How can one small chain satisfy a surface that mixes exposed strand backbone, oily side chains and charged groups? The backbone needs hydrogen-bond partners, the oily groups need cover, and the charges are costly to take out of water. This is the problem that the type III secretion chaperone SycN, from Verrucomicrobiota, poses for a 73-residue minibinder.

Target sequence: MTDEIQTFGENIGIPGLAFNKHGVIHLSIENVGELFFETNENHLLIYLLKDYAHDTDSLLWKALNLSHTTTFDFNRLFNPILTENNFLGFLFRFNKNDLQLPDIYKALDQLKELHDLCKIP

Starting binder: QIRALDDYRPRARGFRGVPSPEELEALKKSGNPAMIKFARVYEKFAKENGPPKGPSASELGRRLSAADDAPFQ

Structure prediction before any mutation:
Amino acid sequence: MTDEIQTFGENIGIPGLAFNKHGVIHLSIENVGELFFETNENHLLIYLLKDYAHDTDSLLWKALNLSHTTTFDFNRLFNPILTENNFLGFLFRFNKNDLQLPDIYKALDQLKELHDLCKIP
Amino acid sequence: QIRALDDYRPRARGFRGVPSPEELEALKKSGNPAMIKFARVYEKFAKENGPPKGPSASELGRRLSAADDAPFQ
Repeated sequence: MTDEIQTFGENIGIPGLAFNKHGVIHLSIENVGELFFETNENHLLIYLLKDYAHDTDSLLWKALNLSHTTTFDFNRLFNPILTENNFLGFLFRFNKNDLQLPDIYKALDQLKELHDLCKIP
Repeated sequence: QIRALDDYRPRARGFRGVPSPEELEALKKSGNPAMIKFARVYEKFAKENGPPKGPSASELGRRLSAADDAPFQ
């Protein structure tokens, strides 16, 4: 898992990308959002948060609906996130031992797609 | 443009995963407008549609209470 994260960092121009002392990586990506990698005992969490500024009630409703329906199943269950400072997003969970570099890129594409779908009335 | 950020910024906390009934009540009593909103929108959704599938907040290793240094603001 660590090698995959380091290779991802090299590919995006951030050599030495590594988790901090809290098991977190935070990447602020212009025009995309705030991307996080977070480790726990057995899992890696990848989540993408955005500040929509307003309408988060309706956006949260749509996010819950997306997470509930099987028509948007990306071969993986996912959860919406709402932060105390009103950022909204989606989270994927991976087993650390099974993670490969392509899984990271697929997750990023899917997270961006979920945000796009969340904005559709 | 991609910037790696250290977690030195003001901490933000939030909620993720499927909440337990106890967690929902705690969110309603949190005093934070976003968390109260989450709890109330979630309850209405779950009443009308059933709870969303996915890992519980407990399974995701919640950061609400133990994550005073949550990674973003």

All structures and binding effects here are computed, and only experiments could confirm them. Each round alters the parent sequence, the best design so far, and its changes carry forward only if the variant is predicted to bind better.

## Round 1

What does L5E do, just after the binder's first strand?

Prediction: It is expected to be tolerated, without gain. Like leucine, Glu5 pairs its backbone with target His26 and rests against that residue. It adds a hydrogen bond to target Ser28, perhaps offset by repulsion from the target's nearby Glu34.

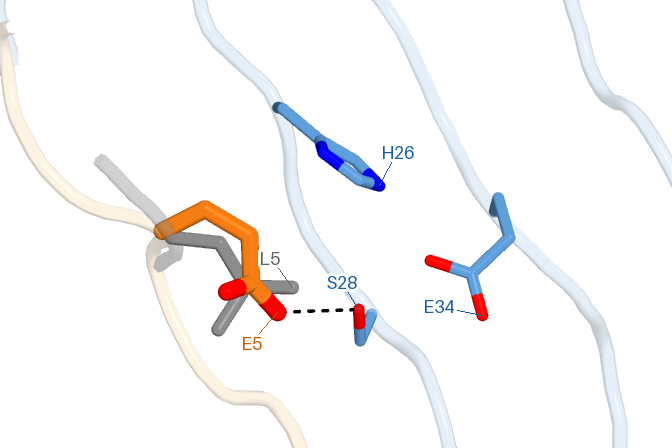
L5E, with the old side chain gray, the new one orange, and target His26, Ser28 and Glu34 blue. Here and below, any dashes link polar atoms that lie close in one sampled model; the text counts only contacts that most of the models share.

## Round 2

How does D7N+R13I+M35I, spanning loop and helix, fare?

Prediction: The variant is predicted to bind worse. Binder Arg13 gives up a salt bridge and a backbone hydrogen bond with target Glu84, and its replacement lies against target Tyr47 and Ile81. Binder Ile35 loses target Thr83, while position 7 has little contact to lose. The loosened hold on Glu84 may be responsible, though no change is isolated.

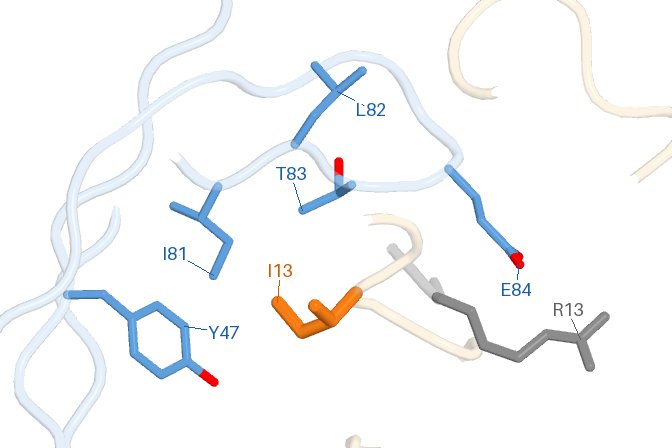
R13I with target Tyr47, Ile81 and Glu84.

## Round 3

What follows from A4P+F45H+K53E?

Prediction: This is predicted to be severely damaging, and the binder sits differently. Phe45, on its second helix, lies across target Trp61, Leu64, Asn65 and His68; the smaller, more polar histidine keeps only Trp61, a plausible cause. Binder Pro4 still meets target Ile14, and position 53 remains peripheral.

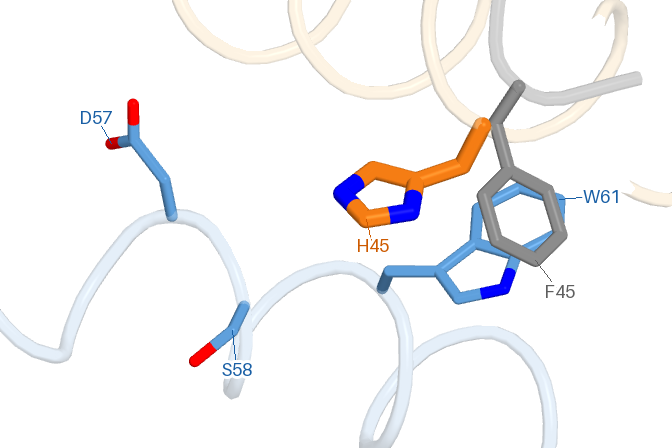
F45H with target Asp57, Ser58 and Trp61, the old binder overlaid on the new pose.

## Round 4

Does the helix charge reversal K44E matter?

Prediction: Binding is predicted to be unchanged. Binder Lys44 leans on target Trp61, whereas glutamate only grazes it. New contacts from binder Arg11 to target Phe36 and binder Asn49 to target His68 may compensate.

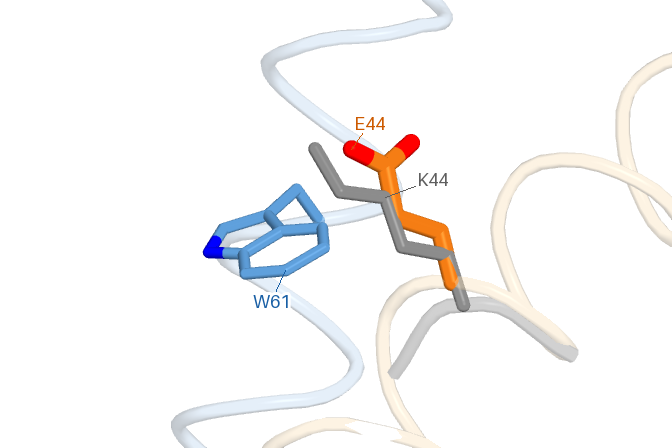
K44E with target Trp61.

## Round 5

What about Q73N, at the binder's tail?

Prediction: The shorter amide is predicted to be tolerated. Glutamine only brushes target Asn85 and asparagine finds no lasting partner, so little seems at stake.

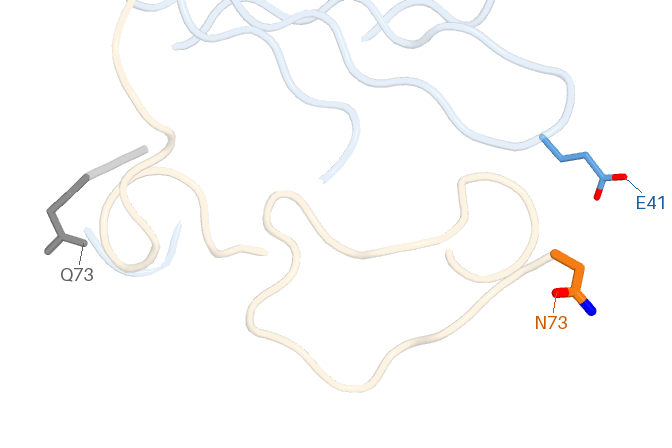
Q73N with target Glu41, the old binder overlaid on the new pose.

## Round 6

How does the binder respond to A4V+K37R+F45K?

Prediction: It is predicted to bind worse, in a different pose. Binder Val4 adds target Leu27, and binder Arg37 preserves the salt bridge to target Asp57. Binder Lys45, however, retains only target Trp61, again suggesting that the phenyl ring matters.

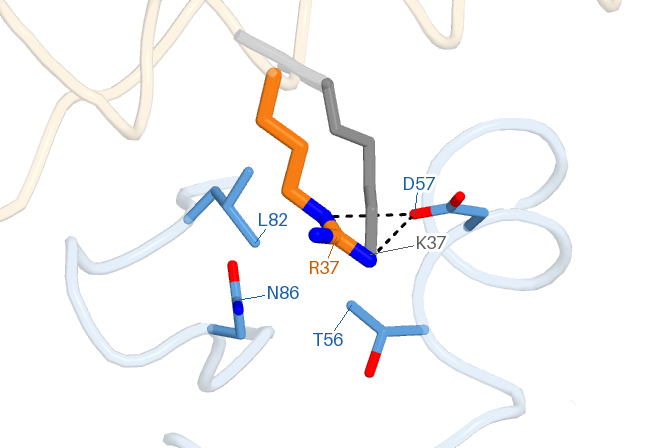
K37R with target Thr56, Asp57, Leu82 and Asn86.

## Round 7

What do the loop changes G17N+P52D+R63M do?

Prediction: They are predicted to be severely damaging, and the binder cannot be placed reliably. The original residues have at most glancing contacts, which do not explain this. Glycine's flexibility or proline's rigidity may help shape the loops.

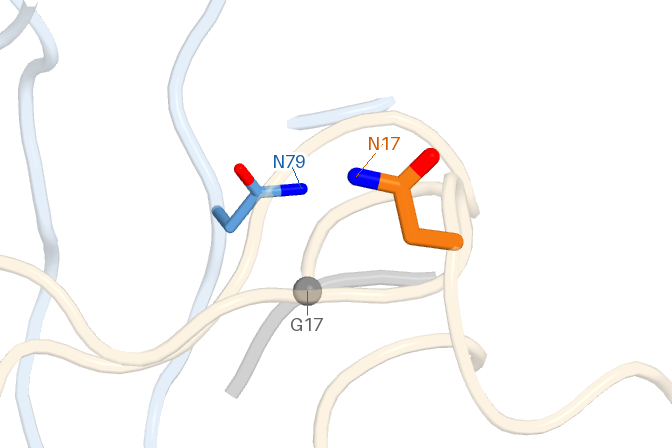
G17N with target Asn79, the variant overlaid on the earlier pose.

## Round 8

Where does F38M+F45K+P71L lead?

Prediction: This variant is predicted to bind worse and adopts another pose. Binder Met38 keeps target Leu60 but trades Leu82 for Ile81, binder Lys45 reaches only target Trp61, and position 71 stays unengaged. Removing aromatic rings from the helix probably uncovers hydrophobic target surface.

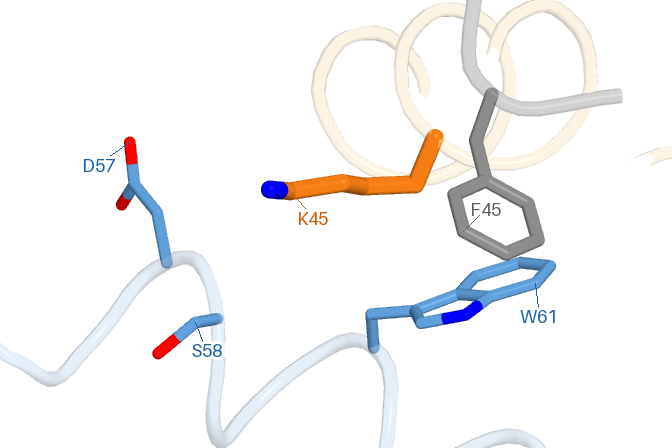
F45K with target Asp57, Ser58 and Trp61, the old binder overlaid on the new pose.

## Round 9

What is the effect of R3E+E48D+R63V?

Prediction: The set is predicted to be tolerated. Binder position 3 holds target Ser28 through backbone atoms, which glutamate also supplies. Position 48 still skims target Trp61, and position 63 has no stable partner either way.

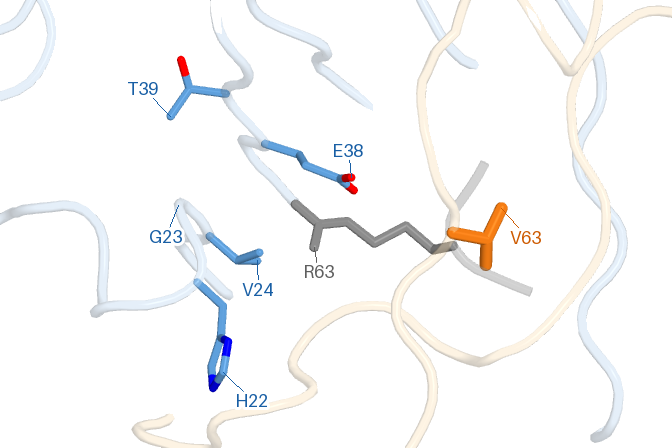
R63V with target His22, Val24 and Glu38.

## Round 10

What happens with the bulkier side chains of A4L+Y8W+P55F?

Prediction: The combination is predicted to be advantageous and becomes the parent sequence. In the binder's strand, Leu4 reaches beyond target Ile14 to Leu17 and Leu27. In its loops, Trp8 covers target Val24, His26 and Phe36, where tyrosine has no lasting contact, and binder Phe55 adds target Leu77 while keeping Arg93. Greater nonpolar burial probably helps, but the credit cannot be divided.

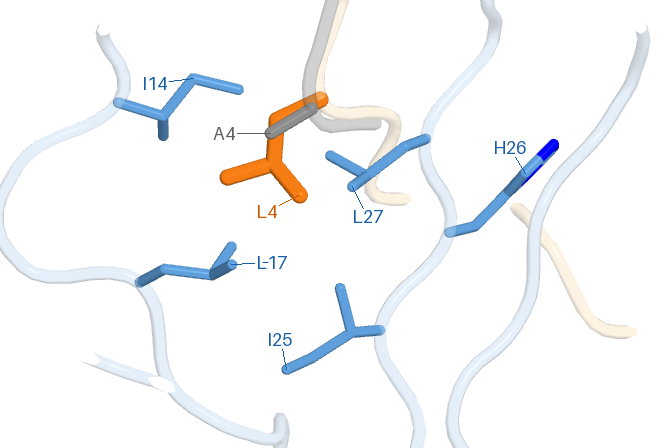
A4L with target Ile14, Leu17 and Leu27.

## Round 11

How does Q1R+R11L+F15W compare with the new parent sequence?

Prediction: It is predicted to bind about equally well. Binder positions 1 and 15 keep their backbone bonds to target Glu30 and Leu82. Position 11 exchanges a salt bridge with target Glu34 for packing against Glu34, Phe36 and Phe87, and binder Arg13 loses its bridge to target Glu84. Gains and losses may cancel.

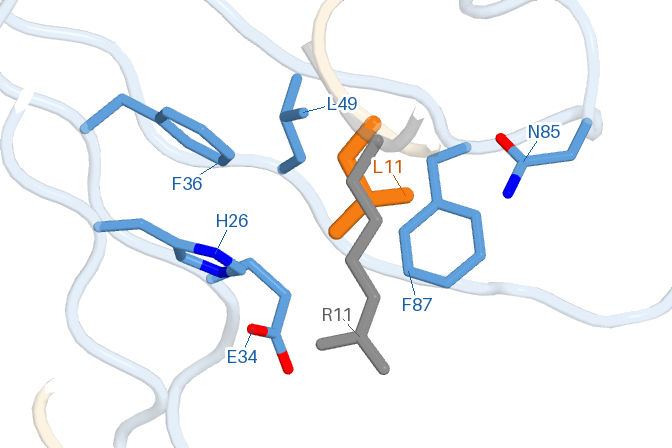
R11L with target Glu34, Phe36 and Phe87.

## Round 12

What comes of Q1E+W8Q+F55L?

Prediction: These changes are predicted to be damaging. Binder Gln8 leaves the tryptophan's patch for target His22, binder Leu55 scarcely reaches target Leu77, and binder Glu1 brings like charge near target Glu30. The pose shifts, breaking backbone bonds to target Leu82 and Glu84. Losing the rings is a likely cause, though repulsion may contribute.

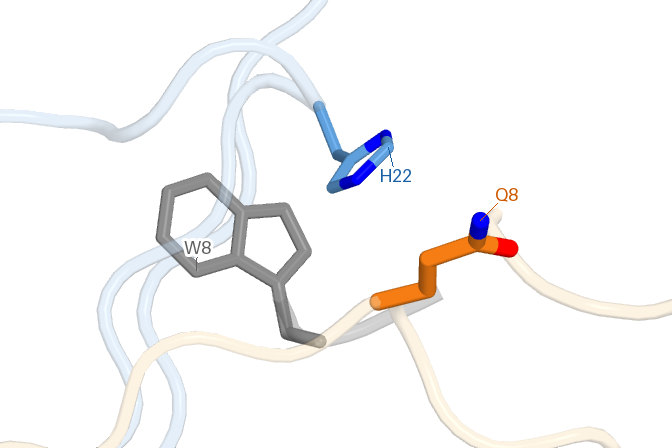
W8Q with target His22, the old binder overlaid on the new pose.

## Round 13

What does M35Y do on the binder's second helix?

Prediction: Tyrosine is predicted to be tolerated. It keeps methionine's contact with target Glu84 but lets go of Leu82 and Thr83. Contacts elsewhere come and go, including a new salt bridge from binder Arg63 to target Glu38 that may help compensate.

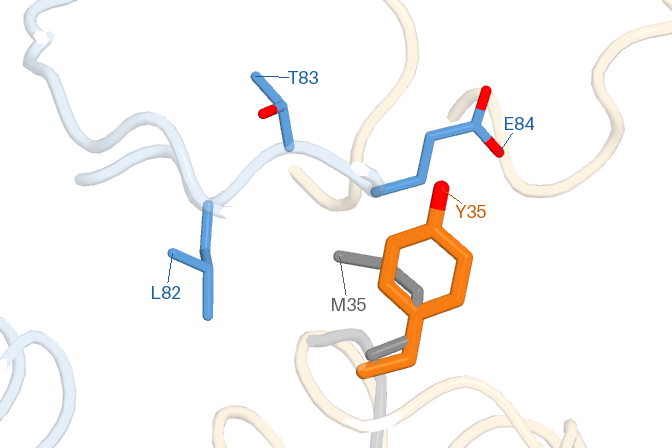
M35Y with target Leu82, Thr83 and Glu84.

## Round 14

Does the loop change P51Y make a difference?

Prediction: It is predicted to be neutral. Both residues only graze target His68, so the added ring apparently finds little to cover.

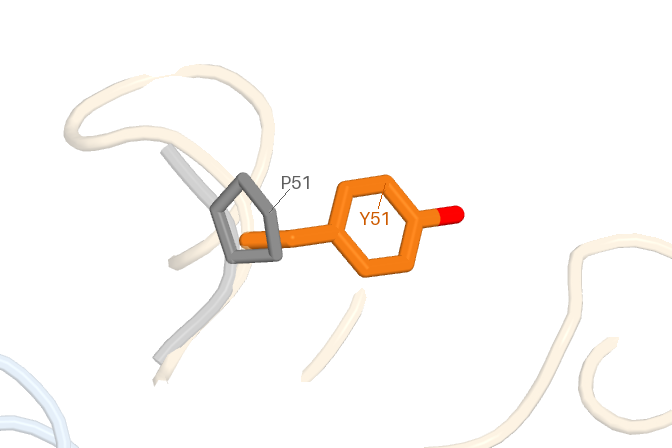
P51Y, with no target residue near enough to draw.

## Round 15

What about L4A+R11K+E48D, which restores the original alanine?

Prediction: Together these are predicted to be tolerated, but the parent sequence keeps Leu4. Alanine loses target Leu17 and Leu27, binder Lys11 lacks the bridge to target Glu34, and position 48 stays marginal. This hints that binder Trp8, Phe55 or both matter more than Leu4 in round 10.

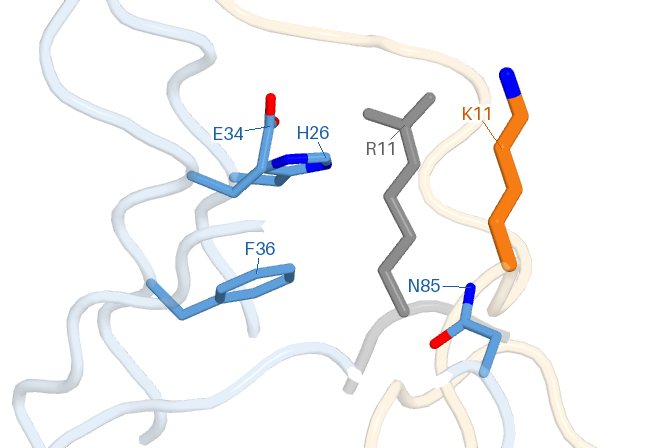
R11K with target His26, Glu34, Phe36 and Asn85.

## Round 16

How do the polar replacements L5E+V18N+A34Q fare?

Prediction: The variant is predicted to bind better, and all three carry forward. On the binder's helix, Gln34 keeps alanine's contacts with target Leu82 and Glu84 and extends to Asn86. Binder Glu5 retains its backbone bond to target His26, while binder Asn18 only skims target Asn79. Since L5E alone is neutral in round 1, glutamine's reach is a plausible contributor, although contacts also rearrange elsewhere.

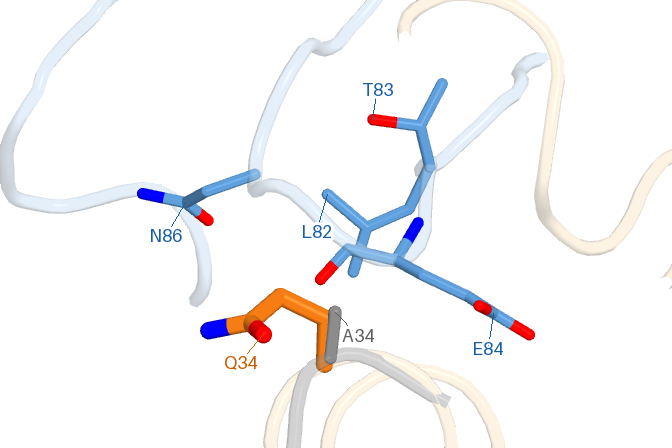
A34Q with target Leu82, Glu84 and Asn86.

## Round 17

What does the loop change R11I do alone?

Prediction: Isoleucine is predicted to be advantageous and is kept. Like the parent sequence's arginine, it nestles against target His26, Glu34, Phe36 and Phe87, and it adds a backbone hydrogen bond to target Thr83. Its branched shape may settle the loop on this largely aromatic patch. Hydrophobicity alone may not suffice, since leucine, amid other changes, brings no gain in round 11.

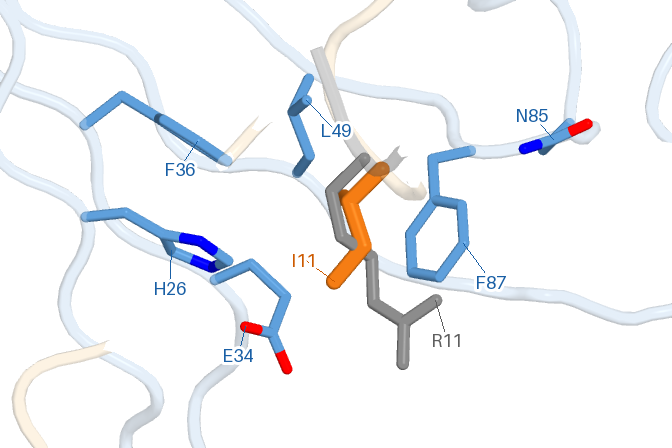
R11I with target His26, Glu34, Phe36 and Phe87.

## The resulting binder

The best design comes from round 17 and carries A4L+L5E+Y8W+R11I+V18N+A34Q+P55F. It is predicted to bind far better than the start, with a confidently modelled interface.

Final sequence: QIRLEDDWRPIARGFRGNPSPEELEALKKSGNPQMIKFARVYEKFAKENGPPKGFSASELGRRLSAADDAPFQ

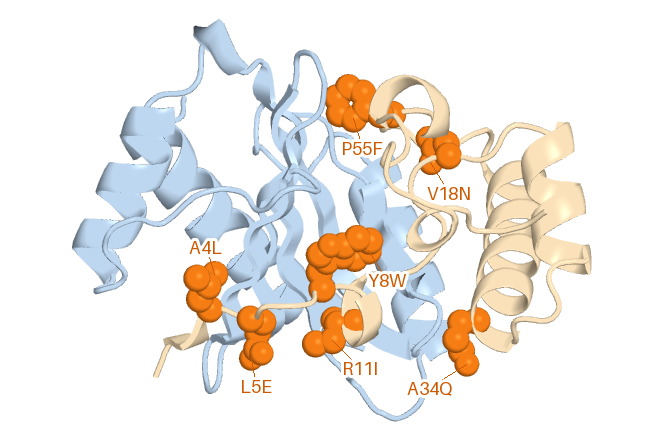
The final complex, with the target pale blue, the binder pale orange and side chains that differ from the start as orange spheres.

## What does this target want from a binder?

The predictions favor backbone pairing from binder positions 1, 3 and 5 to target Glu30, Ser28 and His26, and from binder Arg13 to target Glu84. In the binder's loops, they favor tryptophan at 8 and isoleucine at 11 over the target's His26 and Phe36, and phenylalanine at 55 against target Leu77 and Arg93.

On the binder's helix, they favor Phe38 and Phe45 over the target's Leu60, Trp61 and Leu64, a positive residue at 37 beside target Asp57, and possibly glutamine at 34. Among these side chains, only Ile11 is supported by a change made alone.

The predictions argue against small or polar replacements for the binder's interface rings and, less certainly, against disturbing its Arg13, Gly17 or Pro52. Extra bulk appears to help only where there is target surface for it to cover.